The target is the chemotaxis protein CheW from Bacillaceae.

Target sequence: MSEAVEQVTKHIVFKLDTEYYGIPVESVGSIERVQKITRVPNTKPYMKGVMNLRGIITPIIDLRKKFGLESIDFDDQTRILIVQLQDMTVGFIVDEANDVIDLGSSTIEPPPEAFNSTHVDYIKGVTKENNRLIVLLDLEKVLHEEEELASNQS

Starting minibinder sequence: MSLEEYLDKFEERYKSRLNPNAMKALKFILYIQIEDFVDEFDEFVEKNGEEWVKILQEVENQQ

This is the structural model for those sequences.
């Protein structure tokens, strides 16, 4: 007899380019439309700046840049995921954030080693939902890992 | 000196100029920027710290 208590977690599904990602809903304080982001000069390329969110100064990360993707202009689908960690609030810019899904723990598979071995440290696993692959992120590792920039190739 | 000790030094220098949550945000940005080469911390802060603090002062005063 397997475990009687089902281990189901809700995840916010968001999109970067053509890929779908998931983070636990408990990590997300809010999902915001793009507001004024004030640039802080001489910072990492993926540090978009800071935003004053109802009196809380929130650093904003360009998640495309963090993952080595090309930046795009913001549009009506662009969202900022406001993530609450142990001791800070950080915003992540994503292309869309349209879905919340229920995931049973048994549906989560380990990340394929062949895909991005140098960048898998922050990937918790993968799952398939409605014929799409969703990459589950470890938010602590995304925020506290060394930058995943490809080495300066130029 | 560890990166954490350097961040405390930065905070002591500027804490009277920012409210605590703005300081927390700035320490995060600085942490991200310096994480791999803490030995250059003082030079980086001398070069950029005042400008960053002024920017965050302006942001925290928006209503």
């Amino acid at each position: 007899m397997s475990e009687a208590v089902e281990q189901v977690t809700k995840h916010i599904v968001f999109k970067l380019d053509t890929e779908y990602y998931g983070i636990p809903v408990e990590s997300v304080g809010s999902i915001e439309r793009v507001q004024k982001i004030t640039r802080v000069p001489n910072t990492k390329p993926y540090m978009k700046g800071v935003m004053n969110l109802r009196g809380i100064i929130t650093p904003i990360i360009d998640l495309r840049k963090k993952f080595g993707l090309e930046s795009i202009d913001f549009d009506d689908q662009t969202r900022i995921l406001i993530v609450q960690l142990q001791d800070m609030t950080v915003g992540f810019i994503v292309d869309e954030a349209n879905d919340v899904i229920d995931l049973g723990s048994s549906t989560i598979e380990p990340p394929p080693e062949a895909f991005n071995s140098t960048h898998v440290d922050y990937i918790k696993g993968v799952t398939k939902e409605n014929n799409r692959l969703i990459v589950l992120l470890d938010l602590e590792k995304v925020l506290h890992e060394e930058e995943e920039l490809a080495s300066n190739q130029s | 000196m560890s990166l954490e000790e350097y961040l405390d030094k930065f905070e002591e220098r500027y804490k009277s100029r920012l409210n605590p949550n703005a300081m927390k945000a700035l320490k995060f940005i600085l942490y991200i920027q310096i994480e791999d080469f803490v030995d250059e911390f003082d030079e980086f802060v001398e070069k950029n710290g005042e400008e960053w603090v002024k920017i965050l002062q302006e942001v925290e005063n928006q209503q």

All structures and effects on binding described here come from computed models of the complex, not from measurements.

## Step 1: Trp52Leu

Trp52, in the binder's third helix, rests against target Val40 and Thr43 and hydrogen-bonds to the backbone of Pro41. Replacing it with leucine is predicted to weaken binding greatly, so the starting design remains the parent sequence, the best so far and the basis for the next mutation.

Leucine reaches only Val40. It probably falls short because it has neither the broad indole ring nor the ring NH that donates the hydrogen bond.

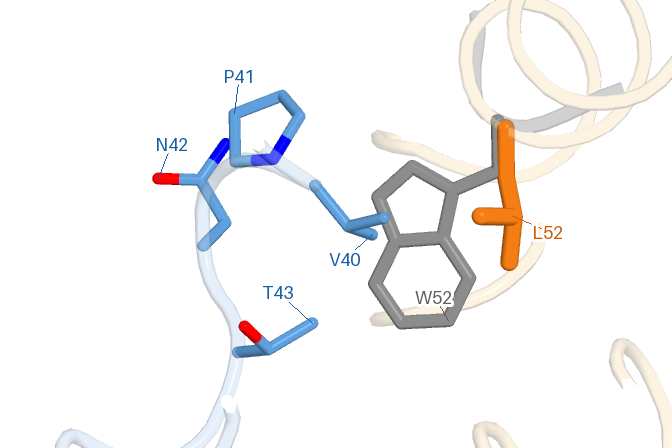
Trp52Leu, with the old side chain in gray, the new one in orange, and target Val40, Pro41, Asn42 and Thr43 in blue. In every panel, a dashed line is a polar contact in that particular model; the description keeps to bonds found in a majority of the models.

## Step 2: Ile29Leu

In the binder's second helix, Ile29 touches target Met47. Its isomer leucine is predicted to leave binding about the same, and the parent sequence keeps isoleucine.

Leu29 meets both Met47 and Val40, while binder Ile32 loses contact with target Lys44. This hydrophobic site appears to accept either branching pattern.

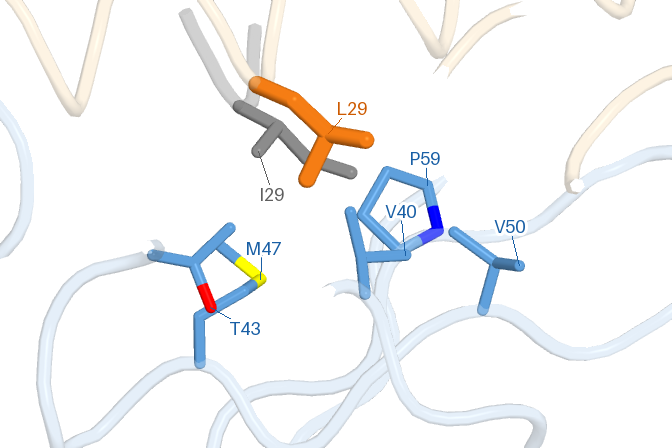
Ile29Leu beside target Val40, Thr43, Met47, Val50 and Pro59.

## Step 3: Lys24Arg

Binder Lys24, also in the second helix, lies against target Met88 and hydrogen-bonds to the backbone of Asp87. Arginine makes little difference to predicted binding and is not adopted.

Arg24 keeps the Met88 contact without the hydrogen bond, which suggests that the bond contributes little.

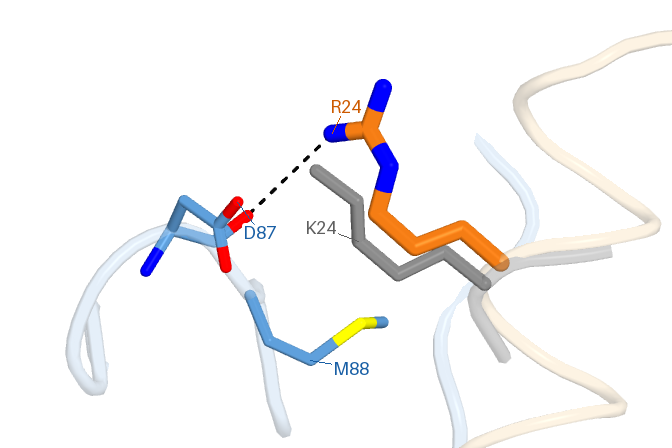
Lys24Arg with target Asp87 and Met88.

## Step 4: Glu60Asp

Glu60, late in the binder's third helix, leans on target Ile57. Shortening it to aspartate is predicted to diminish binding, so glutamate stays.

Asp60 still touches Ile57, and elsewhere binder Glu35 comes near the similarly charged target Glu146. That repulsion or the shorter reach may matter, but the contacts do not settle the cause.

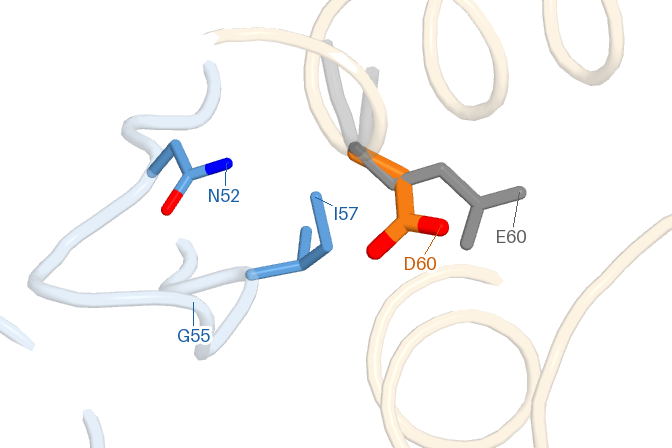
Glu60Asp near target Asn52, Gly55 and Ile57.

## Step 5: Phe28Arg

From the binder's second helix, Phe28 nestles among target Met47, Pro59, Ile61, Met88, Val90 and Leu143. Mutation to arginine is predicted to weaken binding severely and is set aside.

The binder can no longer be placed reliably on the target, so there are no new contacts to interpret. The likely problem is the cost of burying a charge in a nonpolar patch well suited to an aromatic ring.

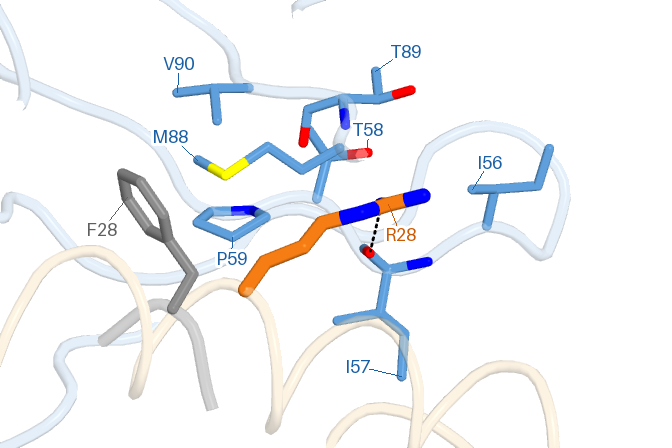
Phe28Arg with target residues including Ile57, Pro59, Met88 and Val90.

## Step 6: Asn61Lys

Asn61, near the end of the binder's third helix, makes no consistent contact with CheW. Lysine here is predicted to strengthen binding, and the mutation enters the parent sequence.

Lys61 has no regular partner either, and binder Ile32 loses its contact with target Lys44, so the contacts do not explain the gain. Lysine's greater helix propensity or its positive charge might contribute.

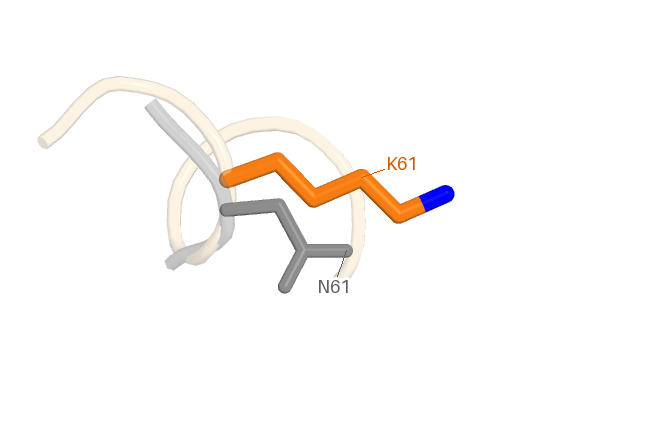
Asn61Lys, with no target residue close enough to be drawn.

## Step 7: Glu35Lys

Glu35 sits in the loop after the binder's second helix and only grazes target Leu143 and His144. Reversing its charge with lysine is predicted to boost binding, and Lys35 is carried forward alongside Lys61.

The lysine brushes the same residues and also target Glu147. With Glu145, Glu146 and Glu147 in a row, this part of CheW plausibly prefers a positive neighbor, even though binder Asp36 now lies near the like charge of Glu147.

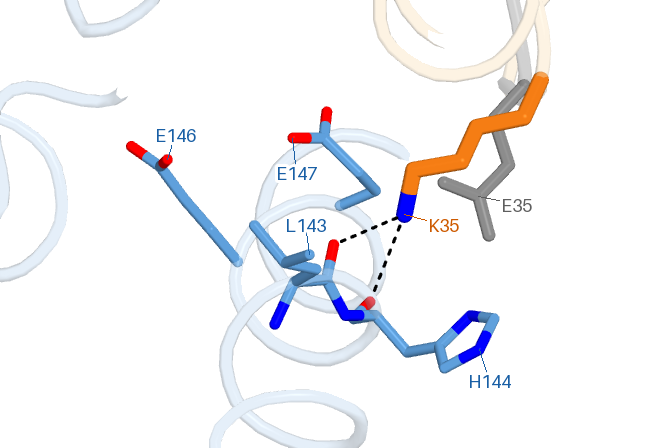
Glu35Lys beside target Leu143, His144, Glu146 and Glu147.

## Step 8: Gln63Arg

The binder's C-terminal residue, Gln63, hydrogen-bonds to target Asn52. With arginine in its place, predicted binding is essentially unchanged, and the parent sequence stands.

Arg63 forms no lasting contact. Chain ends tend to be mobile, which may be why losing this bond costs so little.

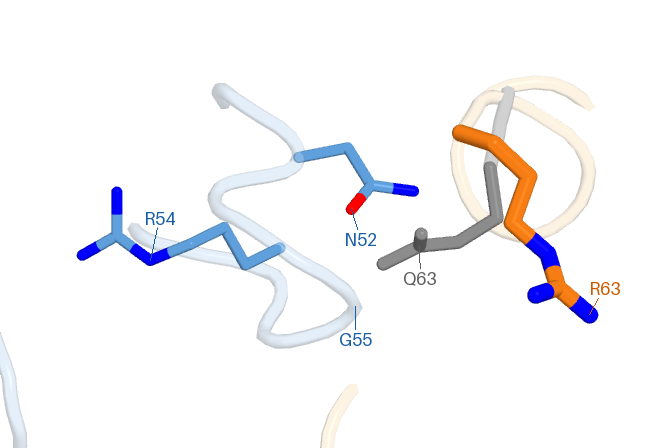
Gln63Arg near target Asn52, Arg54 and Gly55.

## Step 9: Glu60Lys

Binder Glu60, which touches target Ile57 in the starting design, now becomes lysine. The mutation is predicted to diminish binding sharply and is not kept.

The model gives no dependable arrangement of the complex. Since aspartate also fares worse, the position may need glutamate's length and charge together. Added positive charge evidently does not help everywhere.

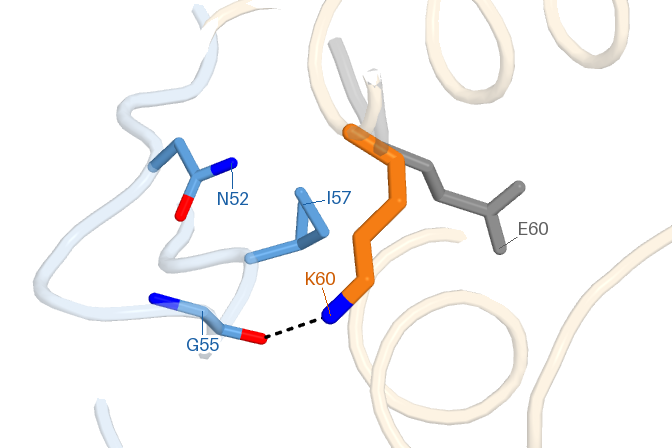
Glu60Lys with target Asn52, Gly55 and Ile57.

## Step 10: Ile29Met

In the current parent sequence, binder Ile29 contacts target Met47 and Pro59. Methionine is predicted to bind about equally well, so isoleucine remains.

Met29 retains those contacts and extends to target Val50, while binder Ile55 picks up target Val40. As with leucine, additional contact brings no clear benefit, suggesting that several nonpolar shapes fill this site adequately.

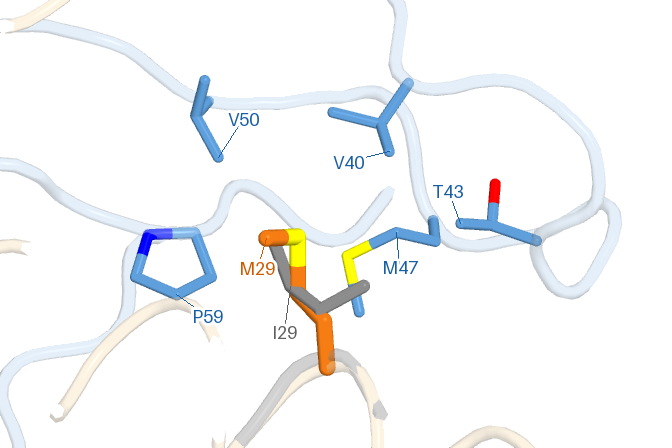
Ile29Met among target Val40, Thr43, Met47, Val50 and Pro59.

## Step 11: Asn48Gln

Asn48, in the binder's third helix, sits against target Asn42 and hydrogen-bonds to it. Lengthening it to glutamine is predicted to weaken binding greatly, and the parent sequence retains asparagine.

The variant's position on CheW is too uncertain for its contacts to be read. Both side chains end in an amide, so the extra methylene may carry that group beyond the spot where it pairs well with Asn42.

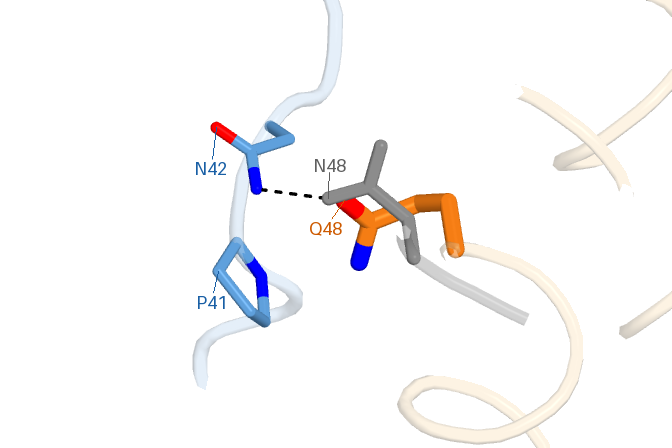
Asn48Gln beside target Pro41 and Asn42.

## Step 12: Ile32Glu

Ile32, in the binder's second helix, lies against target Tyr46, Met47 and Leu143. Glutamate at this position is predicted to diminish binding by a wide margin and is dropped.

Glu32 still touches Tyr46 and Met47, hydrogen-bonds to Tyr46, and forms backbone hydrogen bonds with target Lys44 and Tyr46. Binder Asp36 gains a salt bridge to Lys44 and is no longer near target Glu147. However, the Leu143 contact disappears, binder Tyr31 loses its packing and hydrogen bond with target His144, and binder Lys35 approaches the positive target Lys66. The new polar interactions apparently cannot repay these changes and the cost of putting a carboxylate on a hydrophobic surface.

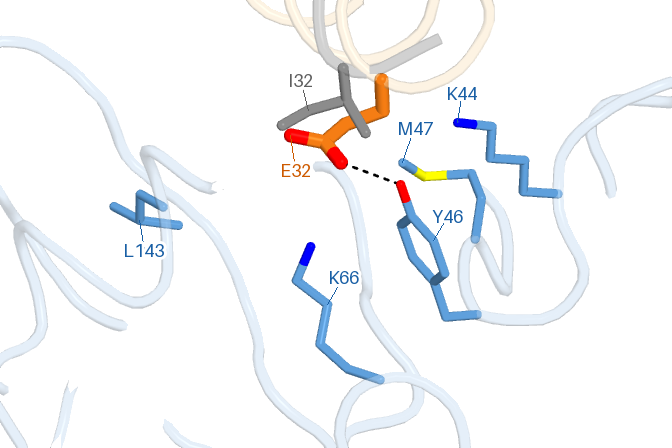
Ile32Glu with target Lys44, Tyr46, Met47, Lys66 and Leu143.

## Step 13: Phe37Arg

Phe37, in the loop between the binder's second and third helices, has no persistent contact with the target. Changing it to arginine is predicted to strengthen binding, and Arg37 joins Lys35 and Lys61 in the parent sequence.

The arginine finds no steady partner, although binder Gln33 now rests against target Lys44. The benefit is probably indirect, perhaps through loop shape or overall charge.

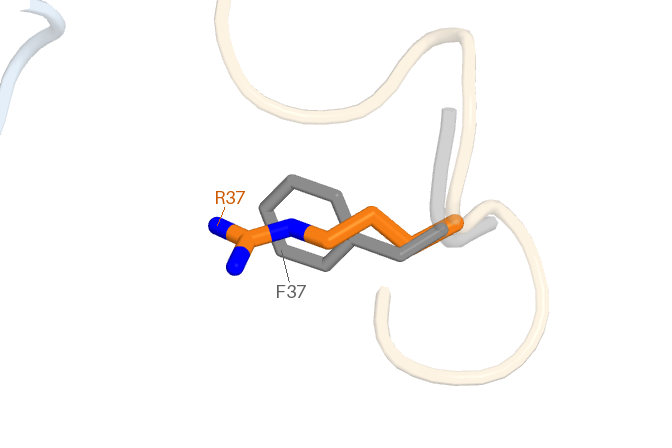
Phe37Arg, with no target residue near enough to appear.

## Step 14: Val59His

Val59, in the binder's third helix, fits against target Thr38, Val50, Asn52 and Ile57 and makes a backbone hydrogen bond to Asn52. Histidine is predicted to weaken binding, so valine stays.

His59 hydrogen-bonds to Thr38 and still touches Thr38, Val50 and Ile57, and binder Leu56 gains contact with Ile57. The interactions with Asn52 are lost, however, suggesting that the larger, more polar ring fits less well than compact valine.

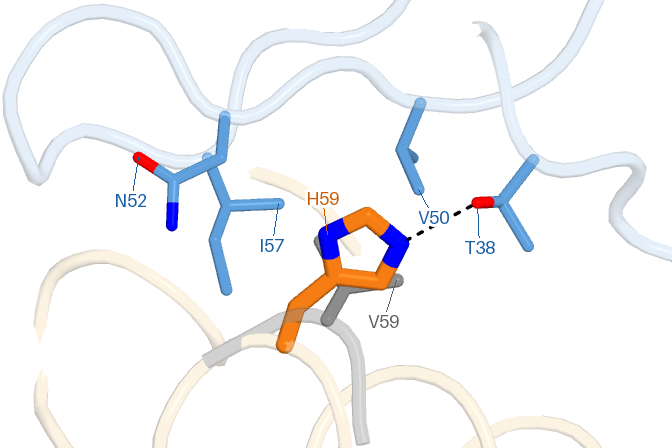
Val59His among target Thr38, Val50, Asn52 and Ile57.

## Step 15: Lys24Glu

Binder Lys24, still touching target Met88 and bonded to the Asp87 backbone, becomes glutamate. Predicted binding hardly moves, and the parent sequence is unchanged.

Glu24 only skims Met88 and lacks the hydrogen bond. Together with the arginine result, this implies that neither the bond nor the sign of the charge matters much here.

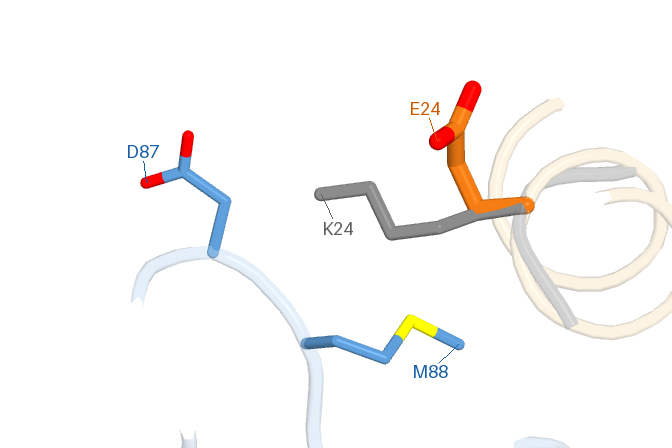
Lys24Glu near target Asp87 and Met88.

## Step 16: Gln33Lys

Gln33, in the binder's second helix, contacts target Thr43 and Lys44 and hydrogen-bonds to the Lys44 backbone. Mutation to lysine is predicted to have no appreciable effect on binding and is not carried forward.

Lys33 gives up the bond and lies against target Asn42 and Thr43. Binder Ile29, Ile32 and Phe44 gain contacts with target Thr43, Lys44 and Asn42, respectively, which may offset the loss.

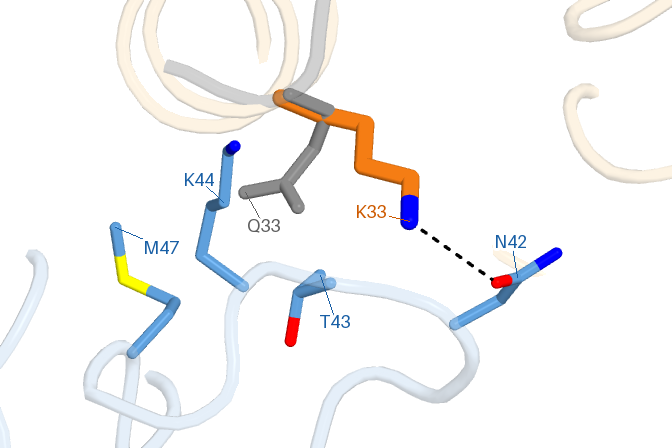
Gln33Lys beside target Asn42, Thr43, Lys44 and Met47.

## What CheW wants from a binder

The best design of the series carries Glu35Lys, Phe37Arg and Asn61Lys. Its interface is modelled with confidence, and it is predicted to bind much more strongly than the starting design.

Final sequence: MSLEEYLDKFEERYKSRLNPNAMKALKFILYIQIKDRVDEFDEFVEKNGEEWVKILQEVEKQQ

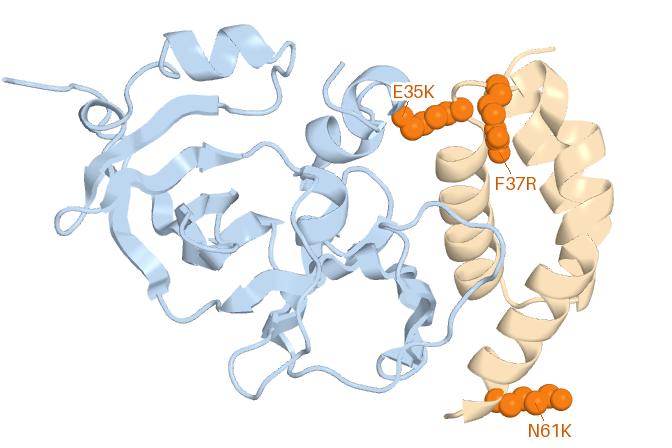
The whole final complex, with CheW in pale blue, the binder in pale orange, and the side chains that differ from the start as orange spheres.

The predictions favor a largely hydrophobic interface carried by the binder's second and third helices. Aromatic Phe28 covers the target patch around Met47, Pro59 and Val90, and nonpolar Ile32 meets Tyr46 and Met47. Trp52 supplies a broad ring and a hydrogen bond to the target loop from Val40 to Thr43, while compact Val59 fits beside target Val50 and Asn52. Among the binder's polar residues, the short amide of Asn48 is favored opposite target Asn42. Glutamate is also preferred at position 60, although it makes no clear contact in the final model.

Around this core, the predictions favor positive side chains at binder position 35, near the target's run of glutamates, and at positions 37 and 61, where the effect seems indirect. Position 29 accepts isoleucine, leucine or methionine, and positions 24, 33 and 63 tolerate the charged replacements tried.

The changes to avoid, according to the models, are a charge at binder position 28 or 32, a smaller aliphatic residue at 52, a bulky polar ring at 59, a longer amide at 48, and a shorter or positive side chain at 60.